Scientist: How does a binder grip exposed beta strands where a few greasy side chains lie among many charged and polar ones? That is the problem at this site on acyl-coenzyme A thioesterase THEM4 from Vibrionaceae.

The target sequence is: MSVQIPRNHAQCVICQQPFFTDHVIEFQPTAQGVVRAEIVATSQVQGYVGVMQGGLVTALHDSAMLHCLFADGVTAMTAKLETRFHHPVPIGETLIVEAKHLMSKRNVHYLQSEVRCGETLCSSAKSQFISIS

The starting nanobody, our first baseline, is: EVQLVESGGGVVQPGRSLRLSCAASGFLISLFGMHWVRQAPGKGLEWIGNIDDEGTTKYNPSLKSLVTISRDDSTNTLYLQMNSLRAEDTAIYYCARNWGWDSDSSDFYWGKGTLVTVSS

Computed backbone of the complex, before any changes:
Amino acid sequence: MSVQIPRNHAQCVICQQPFFTDHVIEFQPTAQGVVRAEIVATSQVQGYVGVMQGGLVTALHDSAMLHCLFADGVTAMTAKLETRFHHPVPIGETLIVEAKHLMSKRNVHYLQSEVRCGETLCSSAKSQFISIS
Amino acid sequence: EVQLVESGGGVVQPGRSLRLSCAASGFLISLFGMHWVRQAPGKGLEWIGNIDDEGTTKYNPSLKSLVTISRDDSTNTLYLQMNSLRAEDTAIYYCARNWGWDSDSSDFYWGKGTLVTVSS
């Protein structure tokens, strides 16, 4: 089942439109604080031929991490986001996007995200999100 | 679940070298500052050094010439290389992860520790 999202997020271009793939991304809870999606990205999101555009990889990470918080009923805004690129993120191949809610202190939430192709970690990210009580 | 499991400890003769490993699970090791800390019998905790999320290492000045910290991101494993071991290096060795990545956080997640005994 897909993660339930806030009403004011229903028009998100990243997670509520067929943008990265030919369907809306389905982030699914797989464990406490963990969401996962499988996608096959189309050339619509490429930068260099066959490779996902780096800024769009970052947007994918941000969406995945936010969905971890949505799964816990937390509405939050990105405060910090750092993306690392280890290998090209391929177009047309199956990608696993997985985000984890690592811990919180007061209203600050710390998350990580991975984009993998097979066993290869193509990109990773870490973030801080701020919730309003 | 965050887990840190140290290995490679045991009894070793003075003057020898030893490499300890810390297998991490539940998080990507490359996103955090990671530390080695030891505790000799009857003593307090002694910080050995760390490796930050950019791969930069820092060491306790008193140990700097004797230790090397590295990590392998592909196996999610932290390493401590110790050389020219002495009896005073007998301790439980812990790996630790910064709780978060805020600069003013001092909390850690700790491993279970591995005992190193340096004796002839």
């Amino acid at each position: 089942m897909s993660v339930q999202i806030p009403r004011n997020h229903a028009q998100c271009v990243i997670c509520q439109q067929p943008f990265f793939t030919d369907h809306v991304i389905e982030f699914q809870p797989t464990a406490q604080g963990v969401v996962r999606a499988e996608i096959v990205a189309t050339s619509q999101v490429q930068g260099y031929v066959g490779v996902m555009q780096g800024g769009l990889v970052t947007a994918l990470h941000d969406s995945a991490m936010l969905h971890c918080l949505f799964a816990d009923g937390v509405t939050a805004m990105t405060a910090k986001l750092e993306t690392r690129f280890h290998h090209p993120v391929p177009i047309g191949e199956t990608l696993i996007v997985e985000a984890k809610h690592l811990m919180s202190k007061r209203n600050v939430h710390y998350l990580q995200s991975e984009v993998r192709c097979g066993e290869t970690l193509c990109s990773s990210a870490k973030s801080q999100f701020i919730s309003i009580s | 679940e965050v887990q840190l499991v140290e290995s490679g400890g045991g009894v070793v003769q003075p003057g020898r070298s030893l490499r300890l490993s810390c297998a991490a699970s539940g998080f990507l090791i490359s996103l955090f500052g990671m530390h080695w800390v030891r505790q000799a019998p009857g003593k307090g905790l002694e910080w050995i050094g760390n490796i930050d999320d950019e791969g930069t290492t820092k060491y306790n000045p008193s140990l700097k010439s004797l230790v090397t910290i590295s990590r392998d991101d592909s196996t999610n494993t932290l390493y401590l290389q110790m050389n020219s071991l002495r009896a005073e290096d007998t301790a439980i060795y812990y790996c630790a992860r910064n709780w978060g990545w805020d600069s003013d956080s001092s909390d850690f997640y700790w491993g279970k520790g591995t005992l190193v005994t340096v004796s002839s």

Colleague: Every structure and binding outcome here is computed, not measured. Numbering runs sequentially along each chain, rather than by an antibody scheme.

Scientist: Which direction does affinity move with L28Y+R97Q?

Colleague: Downward, in the prediction, so the baseline stays. In the binder's CDR1 loop, Leu28 rests against target Gln112 and Glu114, while Arg97 in CDR3 grazes target Met103. The candidate cannot be placed reliably, so contacts cannot explain the loss.

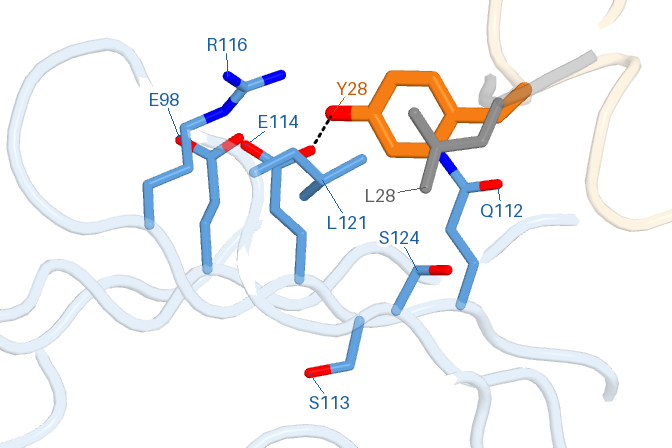
L28Y near target Gln112 and Glu114, with the old side chain gray, the new one orange and target residues blue. Here and below, any dashes link polar atoms that lie close in one sampled model; a bond that most other predictions lack is treated as absent in the text.

Scientist: What does R97L+W99I do to recognition?

Colleague: Predicted recognition improves greatly, making this the baseline. Leu97 has no lasting contact, and the smaller Ile99 lies against target Leu102, Met103 and Tyr110. The binder shifts, bringing its Phe27, Leu31 and Phe32 onto target Leu102, Ser124 and Lys126, respectively. Shedding charge or bulk may let it settle better, though this pair cannot tell us which.

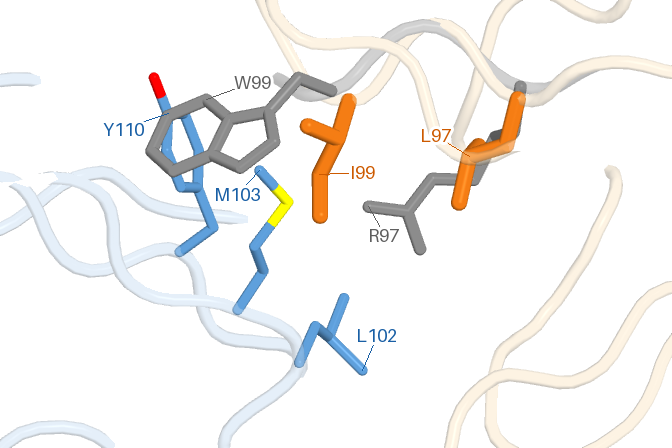
R97L+W99I near target Leu102, Met103 and Tyr110, with the old binder laid onto the new pose.

Scientist: How would D53N+D107Q change the interaction?

Colleague: It likely wouldn't, by the prediction, and neither edit is kept. In CDR2, Asn53 replaces a repulsion from target Glu82 with a hydrogen bond, but forfeits salt bridges to target Arg84 and Lys126. Gln107 trades the salt bridge to target Lys105 for a hydrogen bond. Gains and losses may cancel.

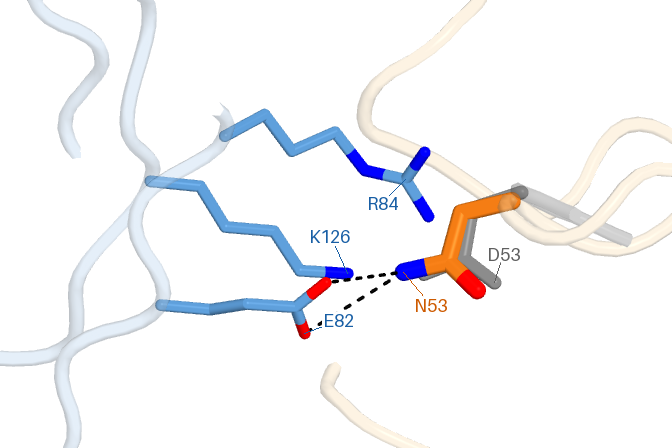
D53N near target Glu82, Arg84 and Lys126.

Scientist: Where does affinity go with L31T+S106R?

Colleague: Far downward, as modelled. Leu31 nestles against target Gln112, Ser124, Ala125 and Lys126. Thr31 keeps the backbone hydrogen bond to Lys126 and bonds to Gln112, but loses the packing. Binder position 106 only brushes target Lys105 either way. I suspect the lost packing, although the added positive charge could also hurt.

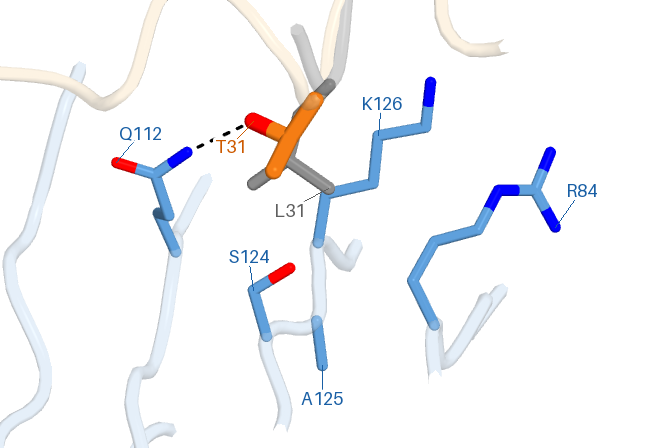
L31T near target Gln112, Ser124, Ala125 and Lys126.

Scientist: How does L28Y alone affect recognition?

Colleague: Predicted recognition suffers badly. Tyr28 retains leucine's contacts with target Gln112 and Glu114 and adds hydrogen bonds to target Glu114 and Arg116, so the contacts don't explain it. Perhaps the larger ring fits less comfortably.

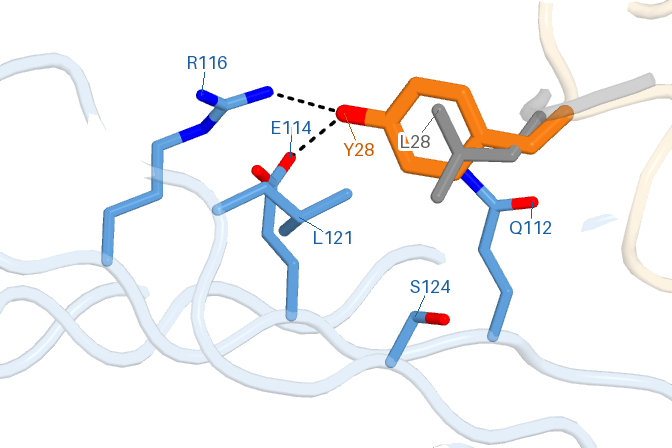
L28Y near target Gln112, Glu114 and Arg116.

Scientist: What would G100D+D107N do to the interaction?

Colleague: Its computed strength stays about level, so the baseline stands. Where glycine hardly reaches, Asp100 hydrogen-bonds to target Tyr110 and Gln128. Asn107 still touches target Lys105, but loses the salt bridge and its hold on Tyr110, possibly offsetting that gain.

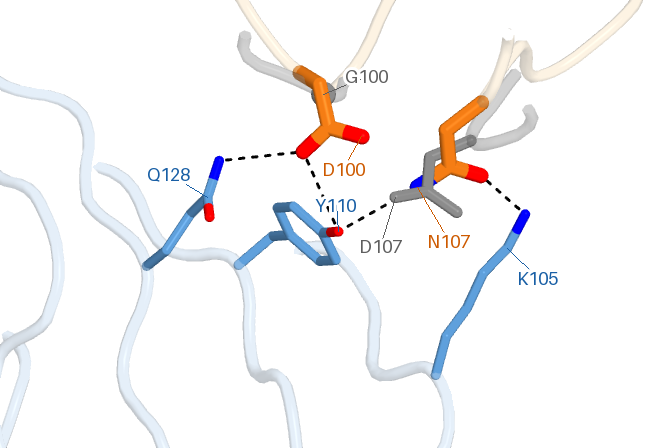
G100D+D107N near target Lys105, Tyr110 and Gln128.

Scientist: Which way does affinity move with I99L+G100D?

Colleague: Predicted affinity stays put, as does the baseline. Asp100 pairs with target Lys80 and hydrogen-bonds to target Gln128. However, Leu99 no longer reaches target Leu102, and binder Asp107 lets go of target Tyr110. This looks like another even trade.

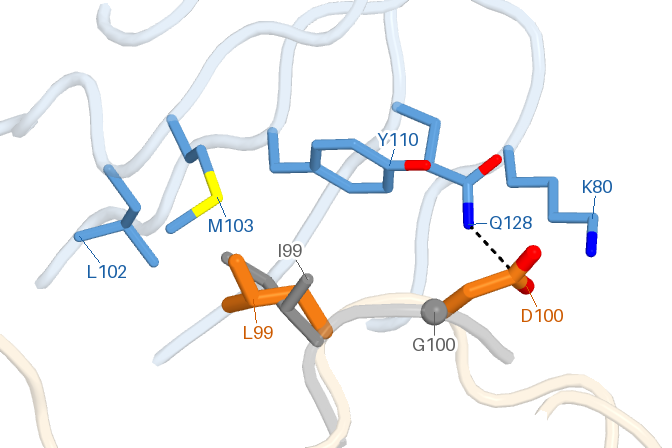
I99L+G100D near target Lys80, Leu102, Tyr110 and Gln128.

Scientist: Help me understand the effect of W101Y+S106F on recognition.

Colleague: It is expected to suffer. Trp101 spreads across target Lys80, Lys126 and Ser127, whereas Tyr101 covers only Lys80. Phe106 finds no steady partner, and binder Asp102 loses its salt bridge to that lysine. Tryptophan's broader ring may better cover the lysines' hydrocarbon stems, but neither edit is isolated.

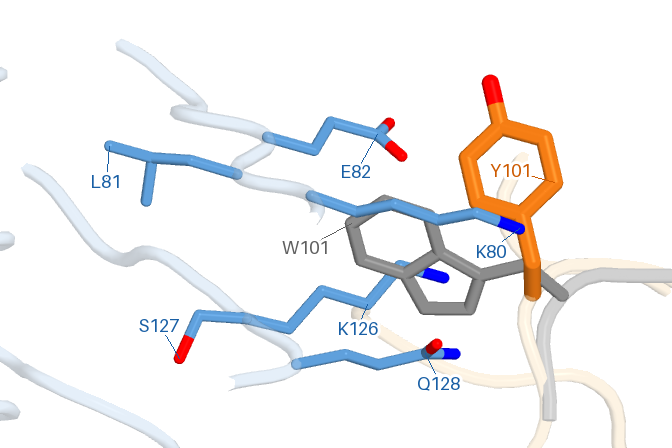
W101Y near target Lys80, Lys126 and Ser127.

Scientist: How would I99F+S106D alter the interaction?

Colleague: Little change is predicted, and neither edit carries forward. Phe99 covers target Leu102, Met103 and Tyr110 just as isoleucine does, suggesting this patch accepts different hydrophobic shapes. Asp106 gains a salt bridge to target Lys105, while binder Asp102 loses one to target Lys80.

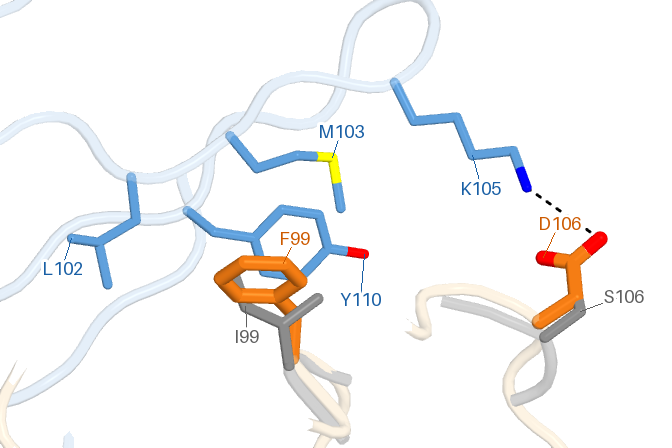
I99F+S106D near target Leu102, Met103, Lys105 and Tyr110.

Scientist: Which direction does affinity take with S30L+G100D?

Colleague: Upward, as computed, and both edits enter the baseline. Leu30 reaches target His86, where serine has no stable contact. Asp100 leans on target Tyr110 and hydrogen-bonds to target Gln128, while binder Tyr109 meets target Met103. G100D brings no net gain in its earlier pairings, which hints at a role for Leu30 without isolating it.

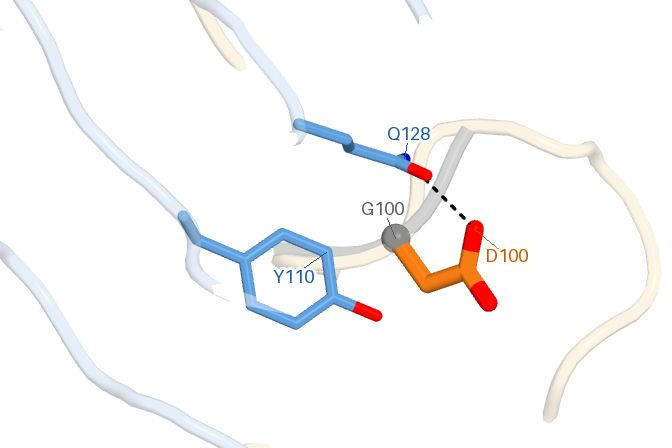
G100D near target Tyr110 and Gln128.

Scientist: What happens to recognition with I99M+D102Q?

Colleague: Modelled recognition suffers. Met99 keeps isoleucine's partners, but neutral Gln102 cannot sustain the salt bridge to target Lys80, and binder Leu30 leaves target His86. Lost charge or methionine's flexibility could matter, though that bridge also vanishes in candidates that hold level.

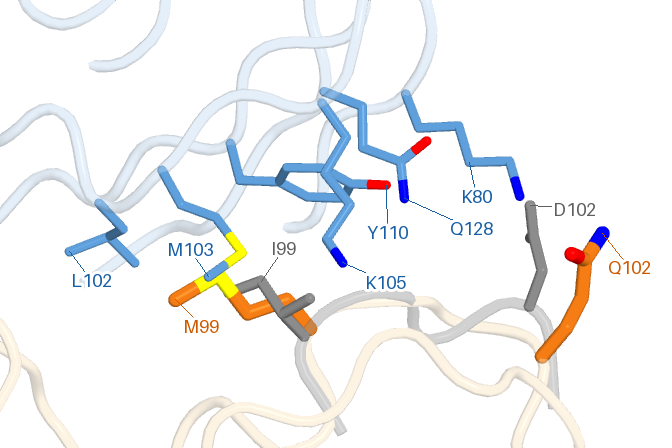
I99M+D102Q near target Lys80, Leu102, Met103 and Tyr110.

Scientist: How would L97Y change the interaction?

Colleague: It is predicted to weaken it. Leu97 only skims target Met103, and Tyr97 holds nothing steadily. Meanwhile, binder Val2 and Phe27 both come away from target Leu102. The bulky ring may act indirectly, disturbing how those residues are presented.

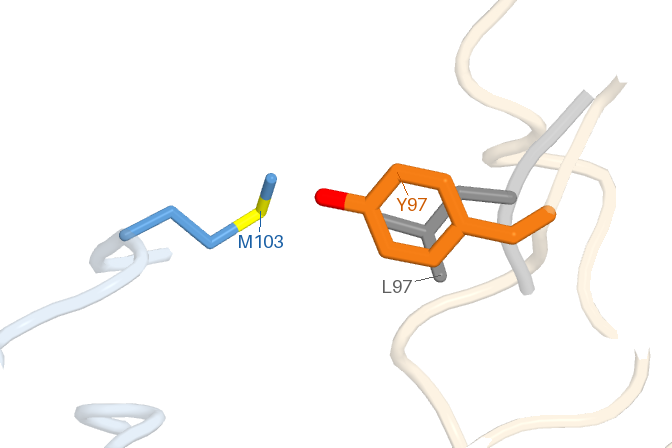
L97Y near target Met103.

Scientist: Where does L97R+I99F take the affinity?

Colleague: Far downward, in the prediction. The baseline's Ile99 sits on target Leu102, Met103 and Tyr110, but this candidate has no trustworthy placement to compare. Since Phe99 is tolerated in its earlier pairing, the returning Arg97 is the likelier cause.

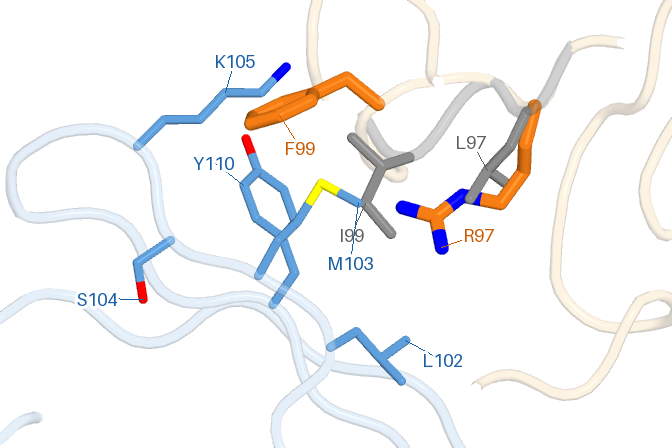
L97R+I99F near target Leu102, Met103 and Tyr110, with the candidate laid onto the baseline's pose.

Scientist: What is the effect of F32M+D107I on recognition?

Colleague: Predicted recognition declines. Phe32 presses against target Leu102 and Lys126, whereas Met32 merely grazes target Gln112 and Lys126. Ile107 touches target Met103 and Lys105 but cannot form aspartate's salt bridge. Losing either the flat ring or the charge could be responsible.

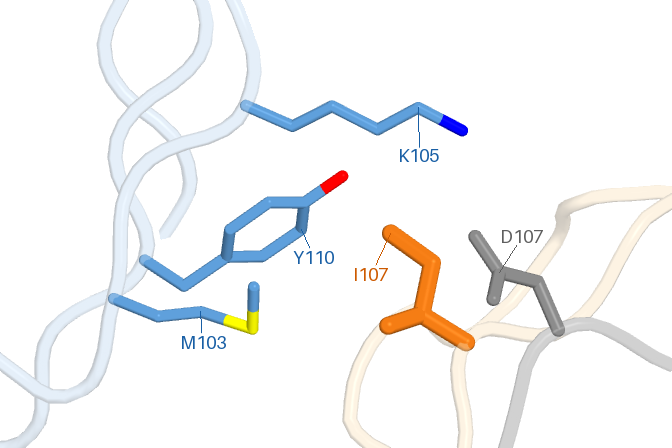
D107I near target Met103, Lys105 and Tyr110.

Scientist: What would I29L do to the interaction?

Colleague: It would strengthen it, by the prediction, so Leu29 joins the baseline. Neither side chain touches the target steadily, and binder Leu30 and Leu31 lose contact with target His86 and Gln112, respectively. The contacts don't explain the gain; moving the side chain's branch point may help CDR1 take a suitable shape.

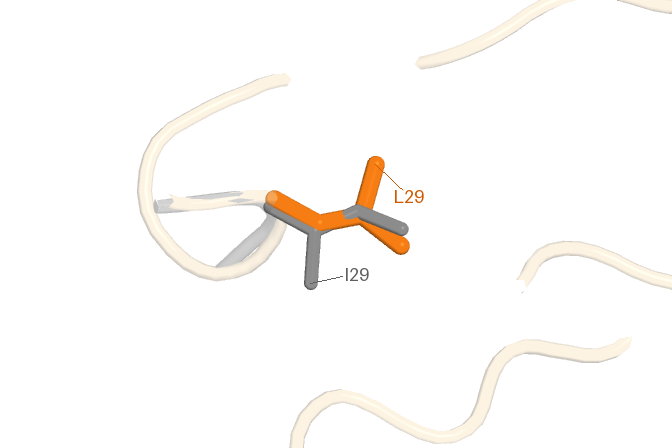
I29L, with no target residue close enough to be drawn.

Scientist: Which way does affinity go with D100F+D107Y?

Colleague: Steeply downward, as modelled. Phe100 lies against target Met103 and Tyr110 but loses the hydrogen bond to target Gln128. Tyr107 still touches target Lys105, without the salt bridge or backbone hydrogen bond. Rings seem a poor exchange for both acids beside this lysine-rich surface.

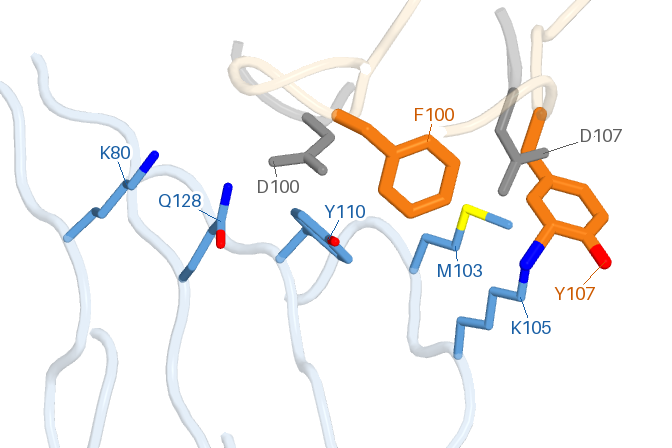
D100F+D107Y near target Met103, Lys105, Tyr110 and Gln128.

Scientist: How does recognition respond to L28T?

Colleague: It suffers in the prediction. Thr28 swaps leucine's packing against target Gln112 and Glu114 for hydrogen bonds, and binder Leu31 stops packing against target Ala125 and Lys126. Exposed hydrogen bonds compete with water, so they may not repay the lost fit.

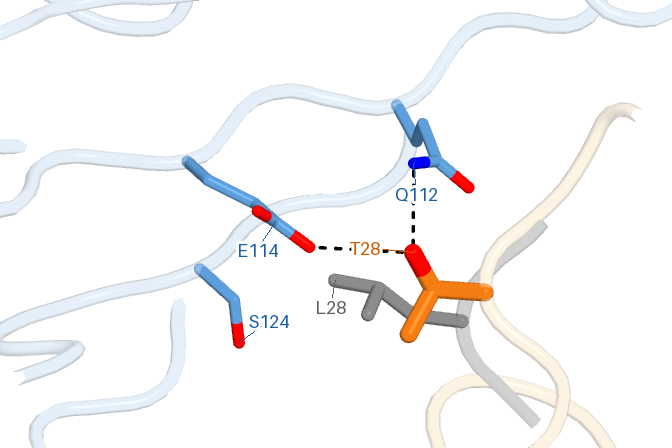
L28T near target Gln112, Glu114 and Ser124.

Scientist: How would I99W+S106G change the interaction?

Colleague: No real change is predicted, so the baseline stays. Trp99 adds target Leu102 to its contacts as binder Val2 and Phe27 lose it, and position 106 remains unengaged. Tolerance of tryptophan suggests that the earlier large gain owes more to R97L than to W99I.

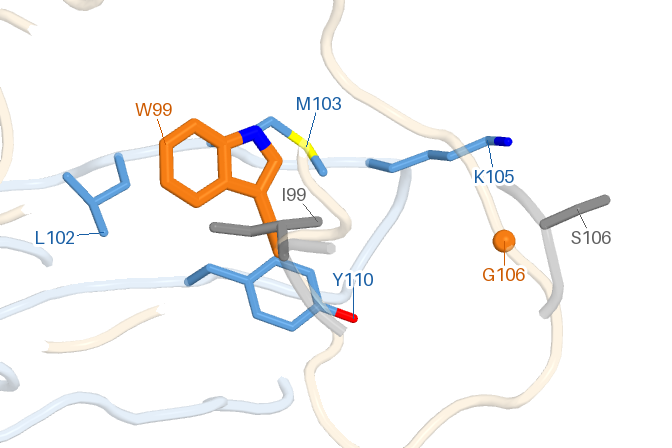
I99W+S106G near target Leu102, Met103, Lys105 and Tyr110.

Scientist: Which design comes out best overall?

Colleague: The one carrying I29L+S30L+R97L+W99I+G100D. It is predicted to bind far better than the start, with moderate confidence in its interface.

Its sequence is: EVQLVESGGGVVQPGRSLRLSCAASGFLLLLFGMHWVRQAPGKGLEWIGNIDDEGTTKYNPSLKSLVTISRDDSTNTLYLQMNSLRAEDTAIYYCALNIDWDSDSSDFYWGKGTLVTVSS

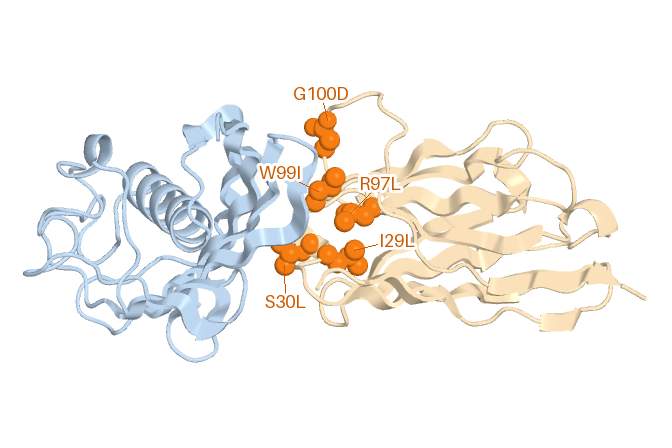
The whole final complex, with the target pale blue, the binder pale orange and side chains that differ from the start as orange spheres.

Scientist: So what does this target want from a binder?

Colleague: The predictions favor hydrophobic packing from CDR1, even against polar residues: Leu28 on target Gln112 and Glu114, Leu31 on target Ser124 through Lys126, and Phe27 and Phe32 on target Leu102. In CDR3, position 99 accepts several hydrophobic side chains over target Met103 and Tyr110, while a broad Trp101 appears to suit target Lys80 and Lys126.

Around that packing, the favored design places acids: Asp53 by target Arg84 and Lys126, Asp100 by target Gln128, Asp102 by target Lys80 and Asp107 by target Lys105. Amides at binder positions 53 and 107 seem tolerable. Leucine is favored at binder positions 29 and 97, despite little direct contact.

The predictions argue against tyrosine or threonine at binder position 28 and tyrosine at 97. With less certainty, because the edits come in pairs, they also discourage Arg97, Thr31 and replacing both Asp100 and Asp107 with aromatic rings.